# Side chains and backbone pairing at a PRC-barrel interface

The site on this PRC-barrel domain-containing protein, from the DPANN group of archaea, posed a mixed chemical problem. Backbone groups available for hydrogen bonding lay among hydrophobic and charged side chains, so a binder had to cover nonpolar surface without leaving buried polar groups unpaired.

Target sequence: MMDEEKRYSRQLIGKKVVTKSGKVFGEVSNMIFEIRTGEILQMILKNVTGYCEGLDLERTKQNEVLVPYSAVVALGDFVVVAEEDII

Starting minibinder, 91 residues: QSVRLTFDALRNEALVERELRRYVDSLARSGAEPDITDKGALAFLYEDEFGADSAADRRRLRRRIRRALRRGDADAFVRERAAEVVAFASQ

Predicted complex (target, then binder):
Amino acid sequence: MMDEEKRYSRQLIGKKVVTKSGKVFGEVSNMIFEIRTGEILQMILKNVTGYCEGLDLERTKQNEVLVPYSAVVALGDFVVVAEEDII
Amino acid sequence: QSVRLTFDALRNEALVERELRRYVDSLARSGAEPDITDKGALAFLYEDEFGADSAADRRRLRRRIRRALRRGDADAFVRERAAEVVAFASQ
């Protein structure tokens, strides 16, 4: 039985992804997991902004922007990422 | 070798069970320790304060896997873990 006080990674889906400086990247549409370890590796974004497209970030084979989960510095109403850990 | 699945693929219980069984069977053959990283214990959970509970969850998961290996019976662990993953993905 899961503890209802815990937060689930599913709750990230739909949140806007922003940098520490307030630049909007897009929204979380999916995540990539390492199932052997349970690690969240990357977030897949949708509705990416022109700013985000200009950074030439890594993409899936379906041309979706990837952001490493290790770049996340805060979670709340937004997913806040450190741009310097991405580029 | 890593097994990378998207969030949507986690709803496929048969796929999750198959990959978890392959993993446990691989550990049993090699004698290797479970590779649960600091970042990964909470694939379907995350912390209010970003990482506060992950070490305890990693320890619990490692213990569950080690127990399955000692008993030589991965079935209970694989079923339980797959159900947890599917419940997470289905919320």

Structures and binding changes alike were computed rather than measured, reflecting how a prediction judged each variant's interface. Each candidate was made from the incumbent, the best design up to that point.

## Candidate 1: F7D

Phe7, in the binder's first helix, rested against the target's Arg10, Ile13, Met31 and Phe33, while its backbone hydrogen-bonded to Asn30 and Met31. With aspartate there, predicted affinity fell. The variant could not be placed reliably, but a short carboxylate was probably a poor substitute for a ring in this largely nonpolar patch.

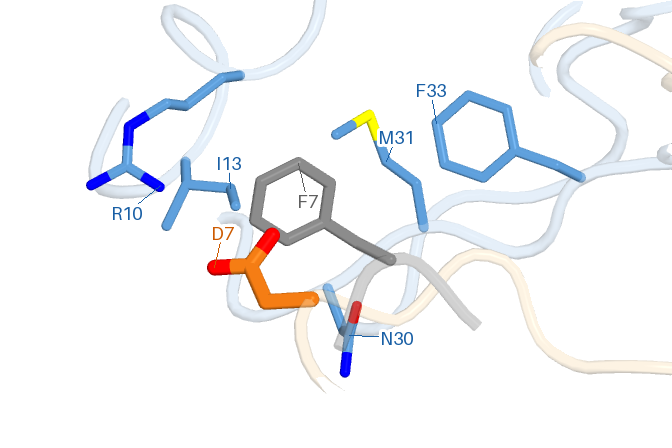
F7D is laid onto the earlier pose beside target Arg10, Ile13, Met31 and Phe33, with the old side chain gray, the new one orange and target residues blue. The close-ups each come from a single predicted structure, whose polar contacts are dashed; the discussion ignores those that don't recur across predictions.

## Candidate 2: K39R and L61V

The binder's loop residue Lys39 grazed target Glu39, and Leu61, in its third helix, had no consistent target contact. The pair ranked worse than the incumbent. No dependable pose emerged, and the sparse original contacts neither explained the loss nor singled out either mutation.

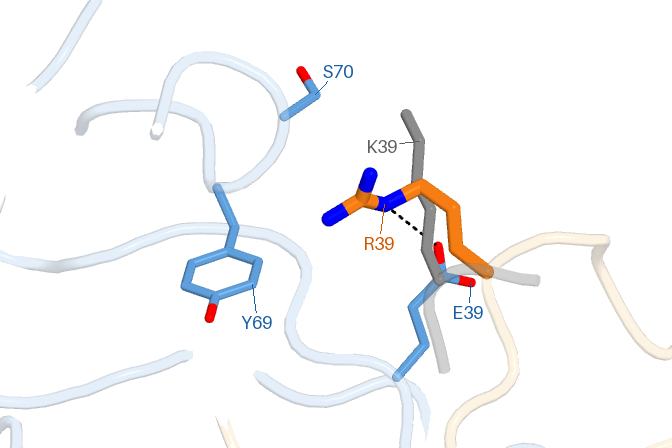
K39R is shown with target Glu39, Tyr69 and Ser70.

## Candidate 3: V3R and V16Q

Val3, in the binder's opening loop, lay against target Ile35 and Arg36 and made backbone hydrogen bonds to Glu34 and Ile35. Val16, in the binder's second helix, touched the same isoleucine. Predicted binding was reduced, and the variant's placement was uncertain. Polar side chains may have covered target Ile35 less well, though the two effects could not be separated.

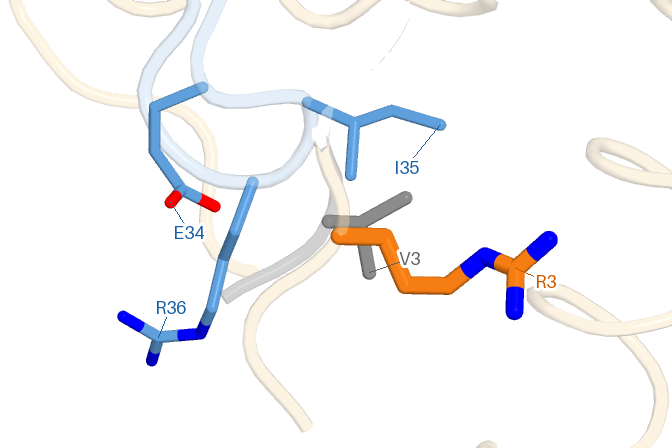
V3R appears beside target Glu34, Ile35 and Arg36.

## Candidate 4: Y46F and D48V

In the binder's long loop, Tyr46 contacted target Arg7, Tyr8 and Leu75, while Asp48 just reached that arginine. Predicted binding was essentially unchanged, and the incumbent stayed. In a shifted pose, Phe46 had no persistent contact, Val48 brushed target Lys6, Tyr8 and Ser9, and binder Tyr23 left target Arg36. The Tyr46 packing therefore looked dispensable, unless the shift compensated for it.

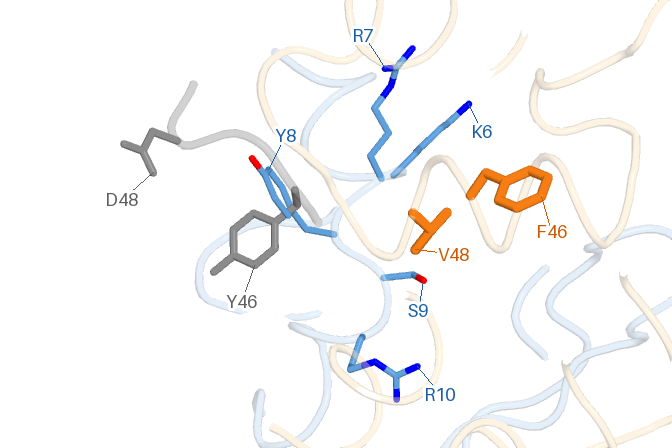
Y46F and D48V are shown near target Lys6 through Arg10, with the old binder laid onto the new pose.

## Candidate 5: D53Q

Asp53, in the binder's third helix, made no lasting contact with the target. Glutamine ranked about the same and was not kept. It found no partner either, which probably explained why removing the charge mattered so little.

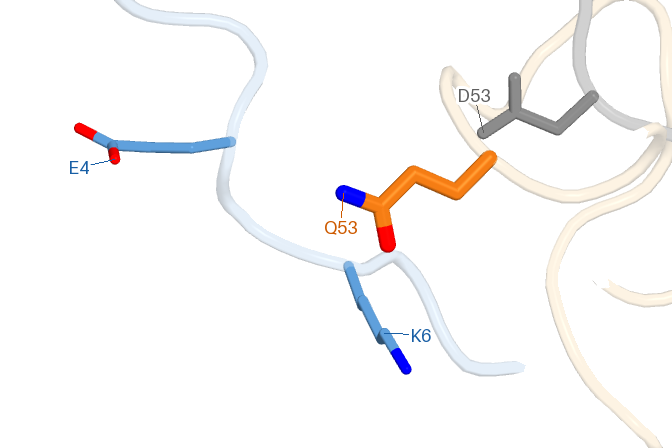
D53Q is drawn with target Glu4 and Lys6.

## Candidate 6: V85Y

Val85 sat in the binder's fourth helix without steadily engaging the target. The tyrosine variant was predicted to bind better and became the incumbent. Tyr85 packed against target Ile35 and Gly38 and hydrogen-bonded to the backbone of both. Its ring apparently spanned a gap that valine could not, delivering a hydroxyl to exposed main chain. Elsewhere, binder Ser2 gained a hydrogen bond to target Glu34, while binder Val3 and Asp8 lost their respective contacts with target Arg36 and Asn30.

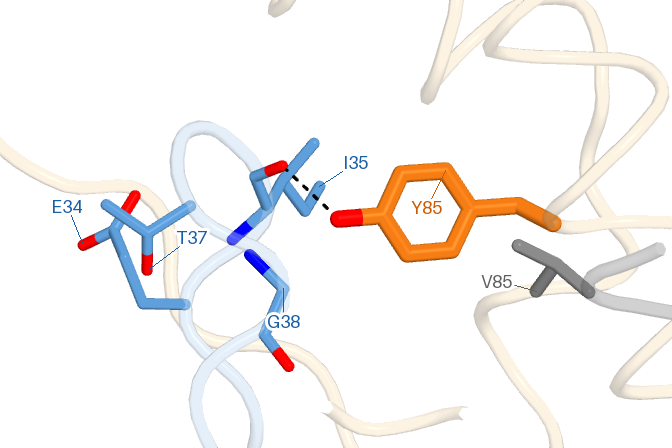
V85Y is shown with target Glu34, Ile35, Thr37 and Gly38.

## Candidate 7: L42A and A43G

In the binder's long loop, Leu42 leaned on target Thr37 and Gly38. Its neighbour Ala43 touched target Phe33 and made backbone hydrogen bonds to Ser9 and Gly38. Predicted affinity rose, and both mutations were carried forward.

Ala42 had no regular contact, while Gly43 kept the backbone bonds without the packing. Binder Asp8 regained its bond to target Asn30, and binder Val16 left target Ile35. Smaller residues may have let the loop settle with less strain, but neither mutation could be credited alone.

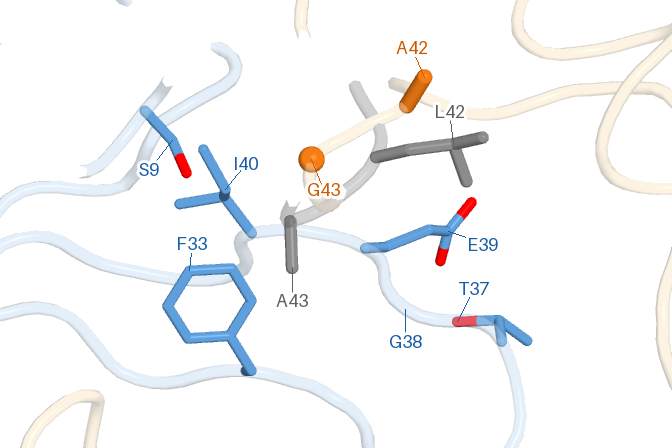
L42A and A43G appear with target Ser9, Phe33 and Thr37 through Ile40.

## Candidate 8: R81N

Arg81, in the binder's fourth helix, only skimmed target Thr37 and Gly38. Asparagine scored far below the incumbent. Asn81 made no stable contact, and binder Ala41, Gly43 and Leu61 lost their respective contacts with target Tyr69, Ser9 and Thr37. Arginine's light touch hardly accounted for so large a drop, so it may also have supported the surrounding binder structure.

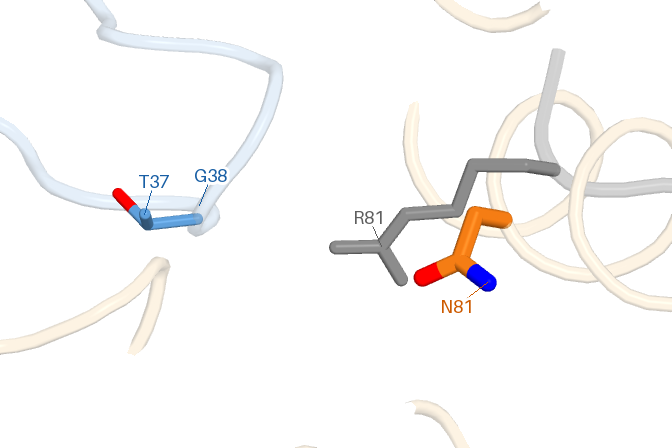
R81N is shown beside target Thr37 and Gly38.

## Candidate 9: F7S and L61R

Binder Phe7 still lay among target Arg10, Ile13, Met31 and Phe33, and binder Leu61 by now rested on target Thr37. The double mutant ranked far worse. Ser7 kept the backbone bonds, added a hydrogen bond to target Asn30 and touched Phe33, but lost the remaining packing. Arg61 did not engage the target, and as the pose shifted, binder Ala41, Gly43 and Tyr46 lost contacts too. Losing the ring plausibly hurt, as with F7D, although L61R may have shared the blame.

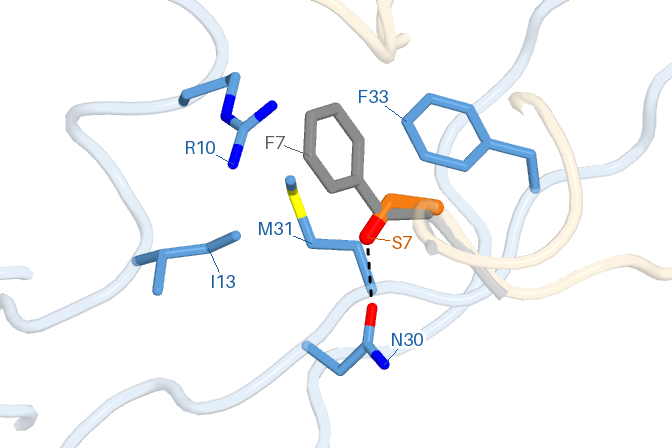
F7S is drawn among target Arg10, Ile13, Asn30, Met31 and Phe33.

## Candidate 10: L61E

Here binder Leu61, packed against target Thr37, was changed alone. Predicted binding was reduced. Glu61 held no steady contact, and packing disappeared between binder Ala41, Tyr46 and Tyr85 and target Tyr69, Arg7 and Gly38, respectively. Leucine's nonpolar bulk probably helped seat this region. That reading also fitted the valine and arginine variants, though each carried a second mutation.

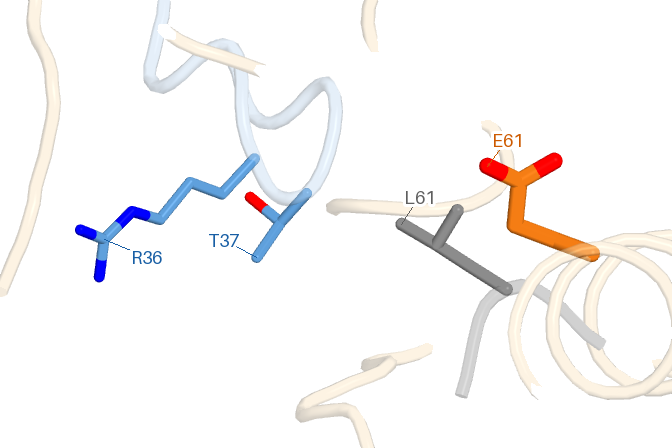
L61E appears with target Arg36 and Thr37.

## Candidate 11: V3Y

Binder Val3 touched target Ile35 and made backbone hydrogen bonds to Glu34 and Ile35. Tyrosine scored above the incumbent and was carried forward. Tyr3 kept only the Ile35 backbone bond from those contacts and now lay against target Arg36, while binder Arg81 gained a hydrogen bond to the backbone of target Thr37. An aromatic face suits arginine's long chain and flat cationic head, which may explain the gain. The arginine tried here earlier, alongside V16Q, would instead have offered a like charge.

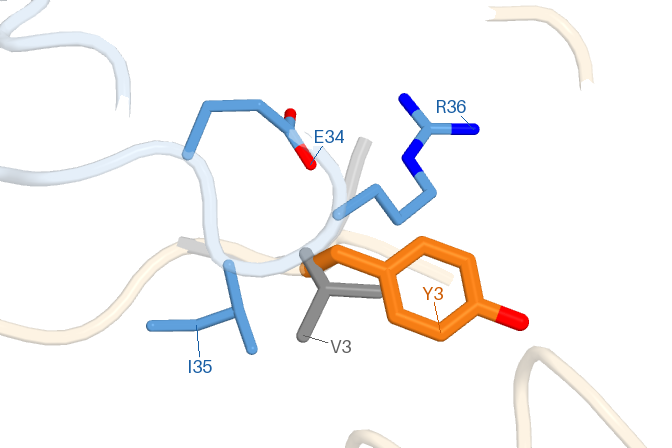
V3Y is shown with target Glu34, Ile35 and Arg36.

## Candidate 12: Y46S

In this incumbent, binder Tyr46 met target Arg7 through a hydrogen bond between their backbones. Serine left predicted affinity about where it was and was not adopted. Ser46 made only glancing contact with that arginine. Together with the earlier Y46F pair, this suggested that the position contributed little.

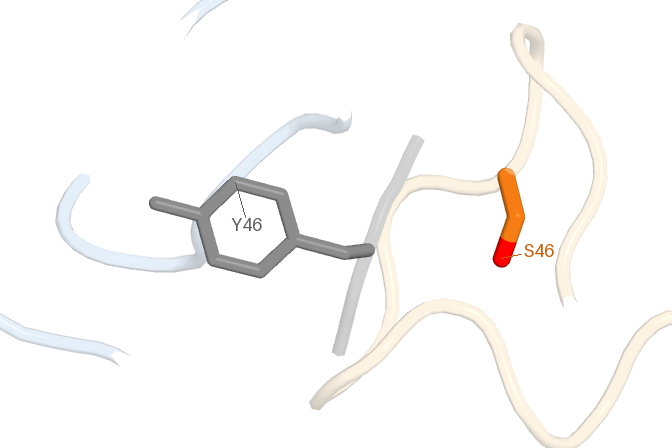
Y46S is shown with the old binder laid onto the new pose and no target residue near enough to draw.

## Candidate 13: Y85V

This mutation restored the starting residue where binder Tyr85 packed against, and hydrogen-bonded to, target Ile35 and Gly38. Predicted affinity fell sharply. Val85 touched target Ile35 but supplied neither the hydrogen bonds nor the Gly38 packing. Binder Ala41, Ala42 and Leu61 also lost their respective contacts with target Glu39, Ile40 and Thr37. The reversal supported the value of tyrosine's reach and hydroxyl, and suggested that other contacts had come to depend on them.

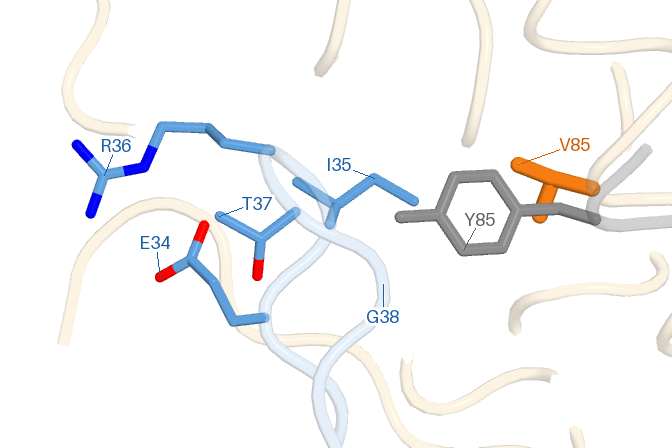
Y85V is drawn beside target Glu34 through Gly38.

## Candidate 14: L5G and E19K

Leu5, in the binder's short strand, paired its backbone with target Phe33 and laid its side chain on Ile35. Glu19, in the binder's second helix, scarcely reached that isoleucine. The candidate was predicted to bind far worse and yielded no trustworthy pose. Glycine probably removed packing and loosened the strand, but the charge reversal could also have contributed.

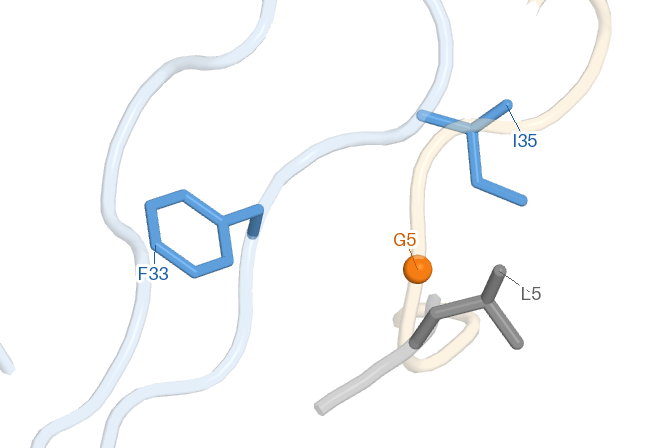
L5G appears with target Phe33 and Ile35.

## Candidate 15: L45Q

Leu45, in the binder's long loop, rested on target Tyr8. Glutamine ranked about level with the incumbent, which stayed. Gln45 contacted target Lys6 as well as Tyr8, suggesting that a polar side chain could serve here too.

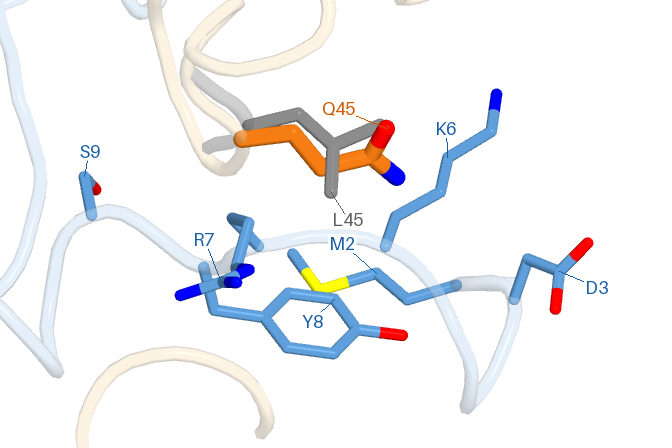
L45Q is shown with target residues including Lys6, Arg7, Tyr8 and Ser9.

## Candidate 16: L45V

Binder Leu45, lying on target Tyr8, was next shortened to valine. Predicted binding hardly changed, and leucine was retained. Val45 still reached the tyrosine, although binder Arg81 lost its bond to target Thr37 and binder Phe88 left target Arg10. Leucine's full length seemed unnecessary.

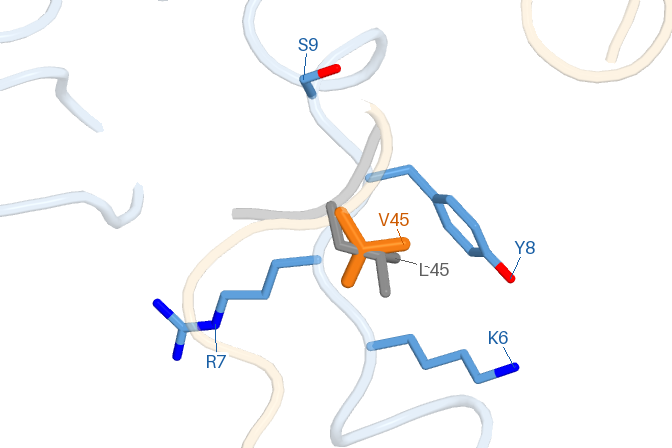
L45V is drawn beside target Lys6 through Ser9.

## Candidate 17: L45D

Aspartate introduced a negative charge where binder Leu45 met target Tyr8. The variant scored about the same and did not displace the incumbent. The pose shifted, Asp45 made no sustained contact, and binder Ala41 and Ala42 parted from target Glu39 and Ile40. Packing from position 45 thus appeared optional.

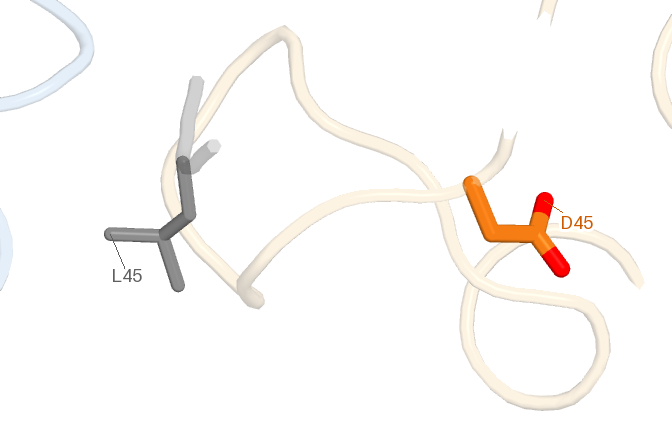
L45D is shown with the old binder laid onto the new pose and no target residue within drawing range.

## The design with V3Y, L42A, A43G and V85Y

Candidate 11 was the best overall. It ranked far better than the starting design, and its interface was predicted with confidence.

Final sequence: QSYRLTFDALRNEALVERELRRYVDSLARSGAEPDITDKGAAGFLYEDEFGADSAADRRRLRRRIRRALRRGDADAFVRERAAEYVAFASQ

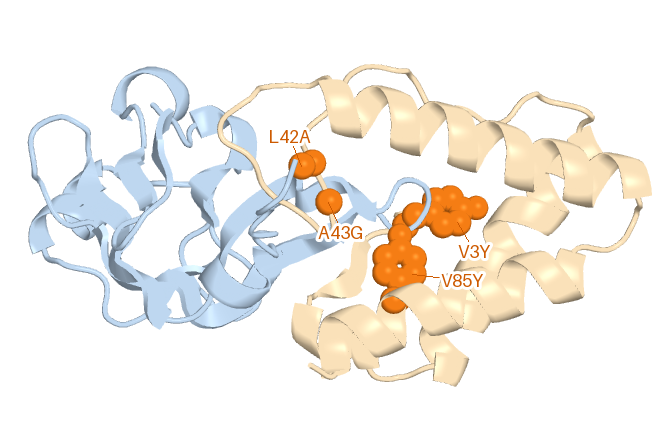
The whole final complex is shown with the target pale blue, the binder pale orange and side chains that differ from the start as orange spheres.

## What the predictions favored

The predictions favored a binder that paired with the target's backbone at Met31, Phe33 and Ile35 while covering the adjacent side chains. On the binder, that meant a large hydrophobic ring at position 7, probably a nonpolar, strand-forming residue such as leucine at 5, and tyrosine at 3 against target Arg36.

Around the target's loop from Ile35 to Thr37 and the adjoining Gly38, the clearest preference was for binder Tyr85, which combined packing with hydrogen bonds to the main chain. The binder's long Arg81 and nonpolar Leu61 were favored beside target Thr37, as were small residues at binder positions 42 and 43, taken together.

The changes to avoid were a small polar or acidic residue at binder position 7, charge at 61, shorter side chains at 81 or 85, and the tested pairs V3R with V16Q, L5G with E19K, and K39R with L61V. Binder positions 45, 46, 48 and 53 tolerated everything tried. Visible contact was an imperfect guide: the binder's Leu45 could lose its packing with little change in predicted binding, whereas replacing the barely engaged Arg81 carried a large predicted cost.